Researcher: The starting design is an antibody Fv against the UPF0297 protein CHY_0540 from Carboxydothermus hydrogenoformans.

Target: MGEDMEKTMRFGFDKEKNTKHKALLLTIYEALQEKGYNPINQLVGYLLSGDPAYITSHKNARNLIRKIERDELLEELLKVYLERE

Starting design: VH: EVQLVESGGGLVQPGGSLRLSCAASGFTIDDSQMNWVRQAPGKGLEWVGEIEQNVLDGTTHYAESVKGRFTISRDDSKNSLYLQMNSLKTEDTAVYYCARLELEVDESGDDVEYLDPWGQGTTVTVSS VL: DIVMTQTPLSLSVTPGQPASISCKSSQSVQDLFGDTFLNWVLQKPGQSPQRLIYEVSNRDSGVPDRFSGSGSGTDFTLKISRVEAEDVGVYYCMQDYAGFTFGQGTKLEIK

How does it sit?

Modeller: Every structure and outcome here is computed, and none has been measured. Numbering runs sequentially along each chain; binder residues are marked VH or VL, and unmarked residues are the target's.

In CDR-H2, VH Val55 and VH Leu56 cover Tyr37, Ala53 and Tyr54, while VH Glu50 forms a salt bridge with Lys35. Acidic CDR-H3 residues pair with Arg62 and Arg66. CDR-L1 lies against Leu24, Asn60, Leu64 and Lys67, and CDR-L3 meets Lys59. This design is our first baseline.

Researcher: Take VH Q33E + VH L101Y + VL F37Q. Both old VH residues graze Ser57, and VL Phe37 rests on Asn60. Is this candidate a predicted downgrade?

Modeller: No, essentially a lateral move, so the baseline stays. VH Glu33 bonds to Ser57 and Arg62, VH Tyr101 leans on Ser57, and VL Gln37 hydrogen-bonds to Asn60. Hydrogen bonds lost at Lys35 and Asn63 may offset these gains.

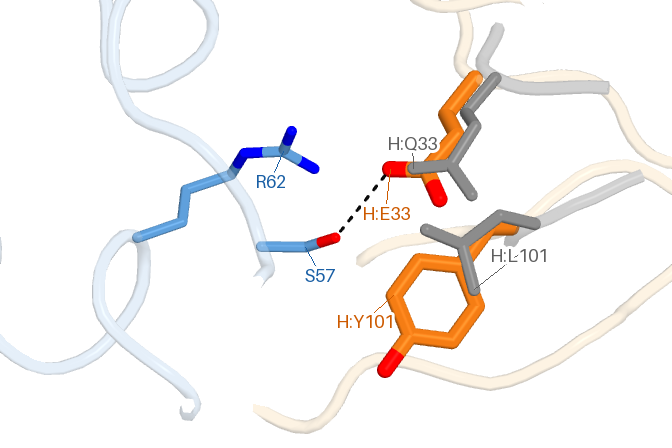
VH Q33E + VH L101Y, with old side chains gray, new ones orange, and target Ser57 and Arg62 blue. Dashes in these pictures mark polar contacts in a single prediction; some don't hold up in repeat predictions, and the text doesn't count them.

Researcher: VH Thr59 touches Tyr37, and VH Asp111 pairs with Arg66. Is VH T59W + VH D111Q neutral for predicted binding?

Modeller: Yes, neutral, and not kept. VH Trp59 covers Gly36 and Tyr37, while VH Gln111 retains a backbone hydrogen bond to Asn63 but loses the salt bridge. The changes may cancel.

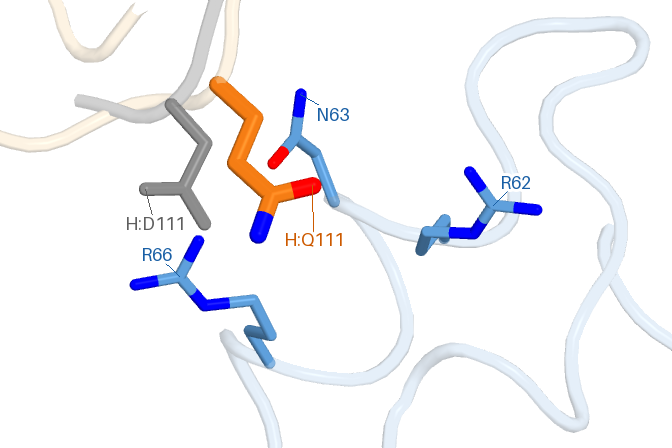
VH D111Q beside target Arg62, Asn63 and Arg66.

Researcher: VL Asp31 hydrogen-bonds to Asn60, and VL Phe33 contacts Leu24, Leu64 and Lys67. Does VL D31H + VL F33Y reduce the modelled hold?

Modeller: Yes, the predicted hold is reduced, so both are dropped. The candidate cannot be placed reliably on the target, leaving no contacts to explain the loss or implicate either edit.

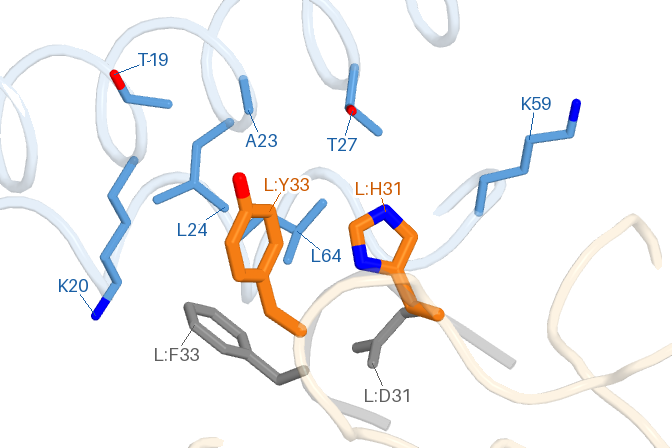
VL D31H + VL F33Y with target Leu24, Lys59 and Leu64.

Researcher: VH Ile29 and VL Val56 make no consistent contact, while VL Tyr97 lies against Lys59, bonded backbone to backbone. Should VH I29L + VL V56A + VL Y97F count as a downgrade?

Modeller: No, it is predicted to be level, and the baseline stands. VL Phe97 keeps both Lys59 contacts, suggesting the hydroxyl is dispensable.

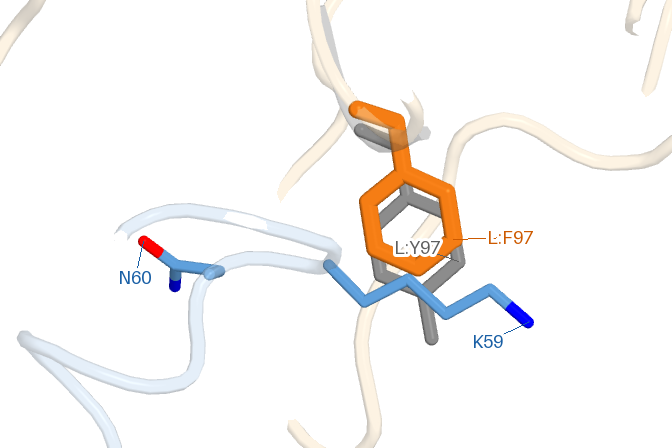
VL Y97F beside target Lys59 and Asn60.

Researcher: At that same Lys59 contact, is VL Y97W a neutral change?

Modeller: Yes, neutral in the prediction, and not adopted. The packing and backbone bond persist, probably because any of these rings can lie along the lysine.

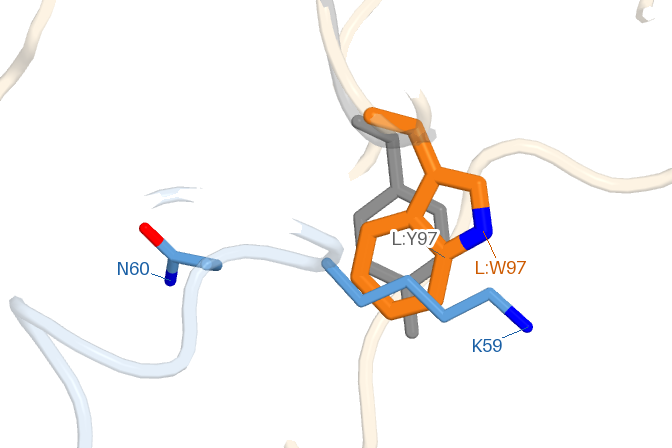
VL Y97W beside target Lys59 and Asn60.

Researcher: VH Gln53 skims Ala53 and Arg62, VH Val55 sits on Ala53 and Tyr54, and VL Phe33 on Leu24, Leu64 and Lys67. Does VH Q53N + VH V55A + VL F33W loosen the hold?

Modeller: No, the predicted hold becomes firmer, making this the baseline. VH Ala55 keeps its packing and adds a backbone hydrogen bond to Gln42. VH Asn53 remains peripheral, and VL Trp33 touches Leu24 and Lys67. Alanine may let the loop settle closer, though no edit is isolated here.

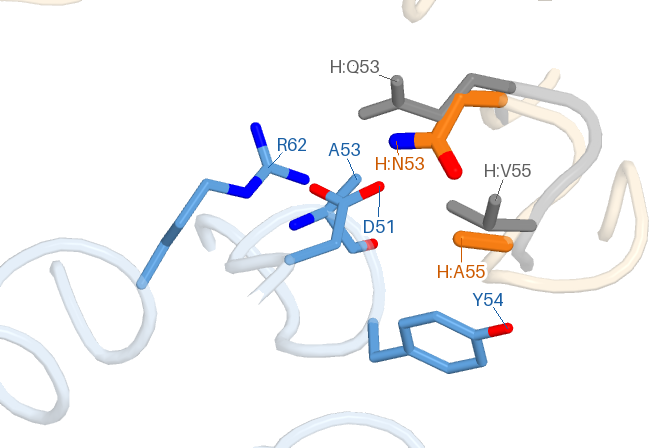
VH Q53N + VH V55A near target Ala53, Tyr54 and Arg62.

Researcher: VL Asp31 and VL Phe37 meet Asn60, and VL Trp33 meets Leu24 and Lys67. Is VL D31E + VL W33F + VL F37Q a downgrade?

Modeller: No, a computed tie, so nothing carries forward. VL Glu31 keeps the Asn60 bond and reaches Leu64, VL Phe33 shifts toward Lys20 and Ala23, and VL Gln37 hardly reaches Asn60. Packing seems merely redistributed.

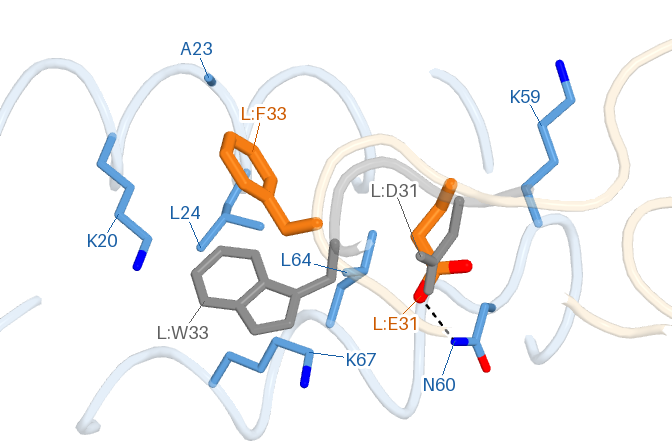
VL D31E + VL W33F near target Lys20, Leu24, Asn60 and Leu64.

Researcher: VH Glu113 forms a salt bridge with Arg62. Is VH E113W neutral for binding?

Modeller: No, it is predicted to be detrimental and is dropped. The ring rests on Arg62, but here that apparently cannot repay the lost charge pair. VH Gln33 also loses a hydrogen bond to Ser57.

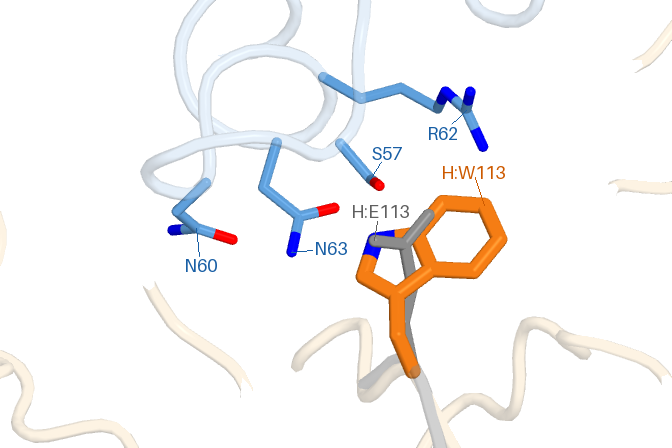
VH E113W among target Ser57, Asn60, Arg62 and Asn63.

Researcher: VL Phe37 rests on Asn60. Does VL F37L weaken the hold?

Modeller: No, the modelled hold is firmer, and the edit joins the baseline. VL Leu37 still touches Asn60, and VL Asp31 now reaches Leu64. A smaller hydrophobic side chain may seat the loop better.

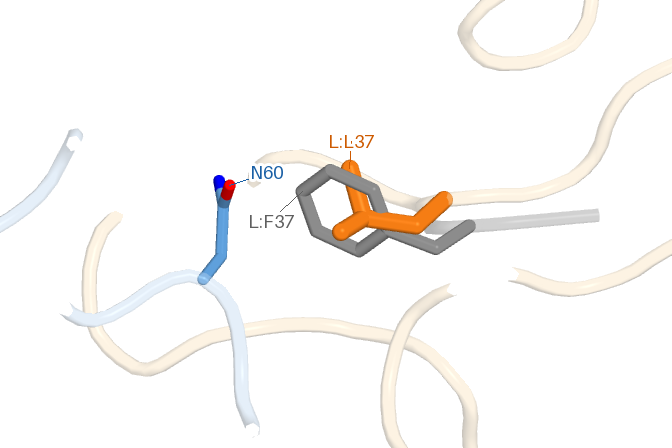
VL F37L beside target Asn60.

Researcher: VL Trp33 lies on Leu24 and Lys67. Is VL W33F alone a downgrade?

Modeller: No, a predicted lateral move, so tryptophan stays. Phenylalanine covers both residues plus Leu64, suggesting the larger ring is unnecessary.

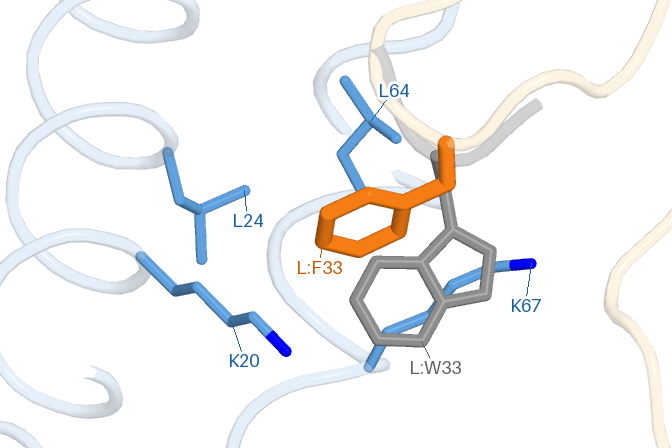
VL W33F near target Leu24, Leu64 and Lys67.

Researcher: VH Ala55 touches Ala53 and Tyr54, and its backbone bonds to Gln42. Is VH A55I neutral?

Modeller: No, the prediction is that it is probably detrimental, so alanine stays. Isoleucine keeps the packing but, like valine, lacks the Gln42 bond. Branched side chains may hold the backbone away.

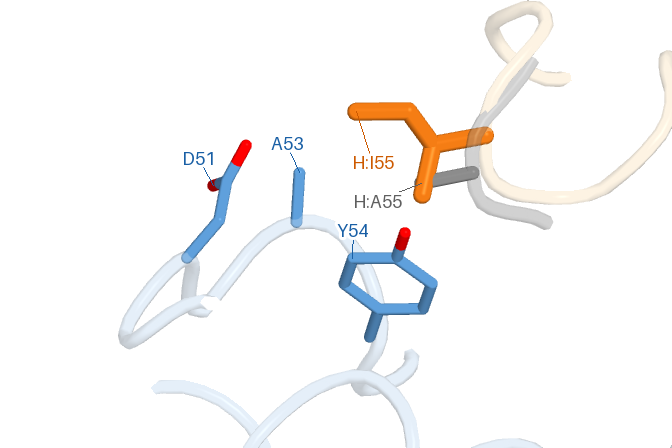
VH A55I beside target Asp51, Ala53 and Tyr54.

Researcher: VH Leu56 nestles among Tyr37, Gln42, Tyr54, Ile55 and Thr56, and VL Tyr97 meets Lys59. Does VH L56K + VL Y97F reduce the hold?

Modeller: Yes, the predicted hold is greatly reduced, and the baseline stands. VH Lys56 hydrogen-bonds to the target backbone but brings positive charge near Arg62. VL Phe97 keeps its contacts and was tolerated earlier, so lysine in this largely nonpolar pocket is the likelier cause.

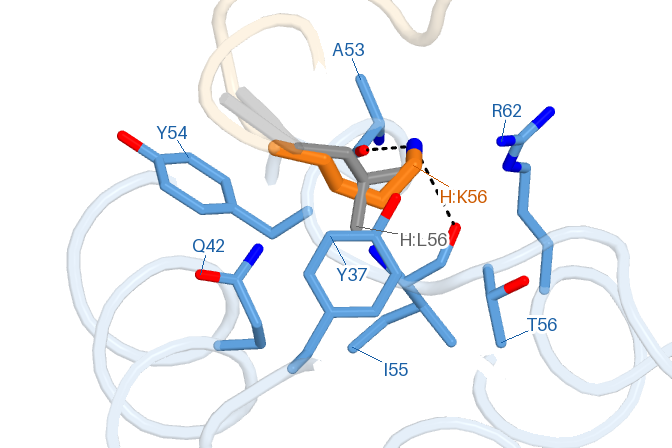
VH L56K among target Tyr37, Tyr54, Ile55 and Arg62.

Researcher: VH Gln33 now hydrogen-bonds to Ser57, and VH Leu101 brushes Ser57 and Arg62. Is VH Q33E + VH L101Y a downgrade from this baseline?

Modeller: No, a slight predicted upgrade, and both are kept. VH Glu33 preserves the bond, while VH Tyr101 rests against Ser57, perhaps filling space better. Their earlier tie involved another baseline and an additional edit.

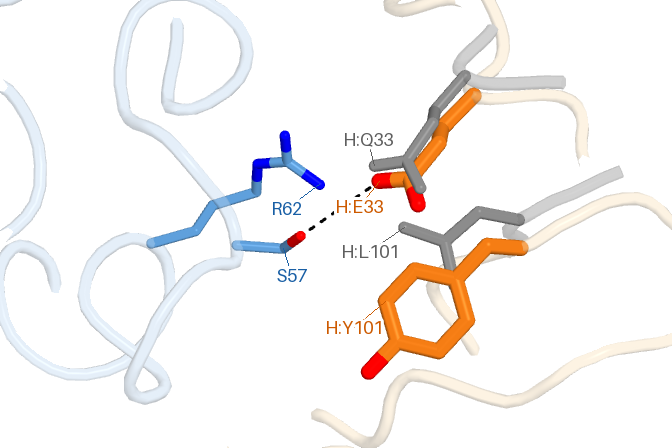
VH Q33E + VH L101Y beside target Ser57 and Arg62.

Researcher: VH Asp111 pairs with Arg66, and VH Glu113 with Arg62. Is VH D111W + VH E113W neutral for binding?

Modeller: No, it is predicted to be beneficial and becomes the baseline. VH Trp111 lies on Arg66, its backbone bonding to Asn63. VH Trp113 covers Ser57 and Arg62 and hydrogen-bonds to Asn60, while VH Leu103 gains contact with Arg62 and Asn63.

Broad rings suit arginine's flat end, and this packing may outweigh both salt bridges. Since VH E113W alone fared worse, it may need its partner or the intervening edits.

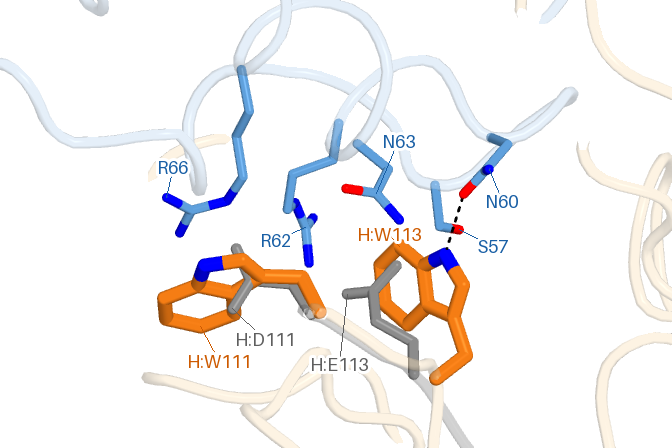
VH D111W + VH E113W among target Ser57, Asn60, Arg62, Asn63 and Arg66.

Researcher: VH Glu33 bonds to Ser57, and VL Trp33 touches Leu24 and Lys67. Does VH E33Q + VL W33L loosen the hold?

Modeller: No, the expected hold is about the same, and neither is kept. VH Gln33 makes the same bond, and VL Leu33 covers Leu24, Leu64 and Lys67. Neither the charge nor the ring seems essential.

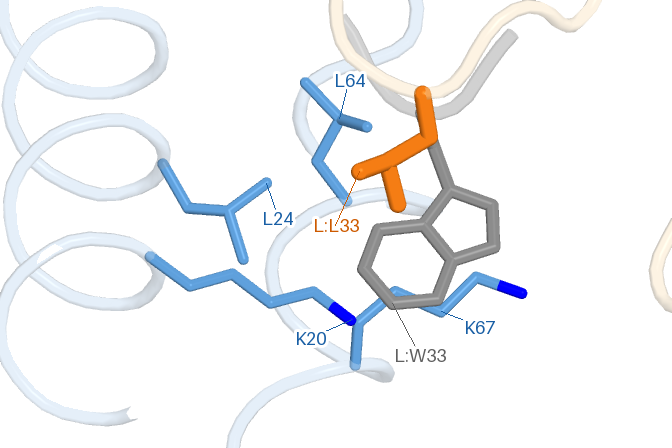
VL W33L near target Leu24, Leu64 and Lys67.

Researcher: With VL Trp33 still on Leu24 and Lys67, is VL W33F a downgrade now?

Modeller: No, another predicted lateral move, leaving the baseline unchanged. Phenylalanine again adds Leu64, consistent with a patch that accepts several hydrophobic shapes.

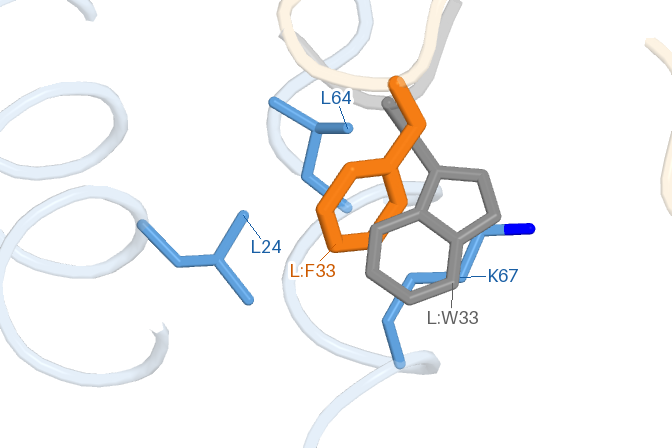
VL W33F beside target Leu24, Leu64 and Lys67.

Researcher: Which candidate ranks best overall?

Modeller: The one carrying VH Q33E + Q53N + V55A + L101Y + D111W + E113W and VL F33W + F37L. It is predicted to bind far better than the start, with a confidently modelled interface.

Its sequence: VH: EVQLVESGGGLVQPGGSLRLSCAASGFTIDDSEMNWVRQAPGKGLEWVGEIENNALDGTTHYAESVKGRFTISRDDSKNSLYLQMNSLKTEDTAVYYCARYELEVDESGDWVWYLDPWGQGTTVTVSS VL: DIVMTQTPLSLSVTPGQPASISCKSSQSVQDLWGDTLLNWVLQKPGQSPQRLIYEVSNRDSGVPDRFSGSGSGTDFTLKISRVEAEDVGVYYCMQDYAGFTFGQGTKLEIK

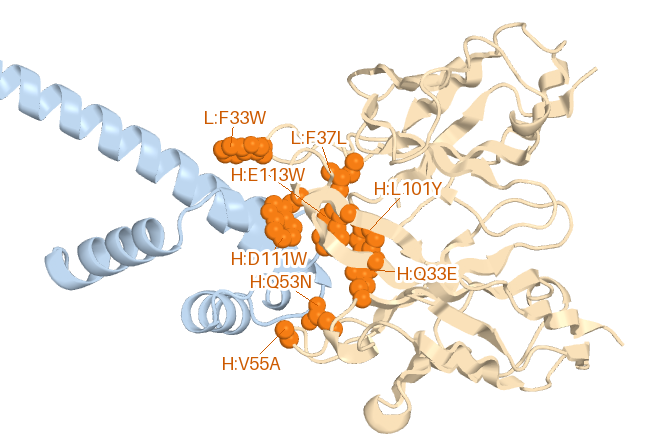
The whole final complex, with the target pale blue, the binder pale orange, and side chains that differ from the start as orange spheres.

Researcher: What does this target want from a binder?

Modeller: The predictions favor hydrophobic VH Leu56 among Tyr37, Tyr54 and Ile55, beside a small VH Ala55 whose backbone reaches Gln42. They favor VH Trp111 and VH Trp113 together over the arginines, VL Leu37 against Asn60 and, slightly, VH Glu33 with VH Tyr101 at Ser57. The best candidate also retains VH Glu50 against Lys35 and VL Asp31 against Asn60. VL position 33 accepts leucine, phenylalanine or tryptophan, and VL position 97 accepts various aromatic rings.

They argue against lysine at VH position 56, a lone tryptophan replacing the VH Glu113 salt bridge, the combination VL D31H + VL F33Y, and probably branched bulk at VH position 55.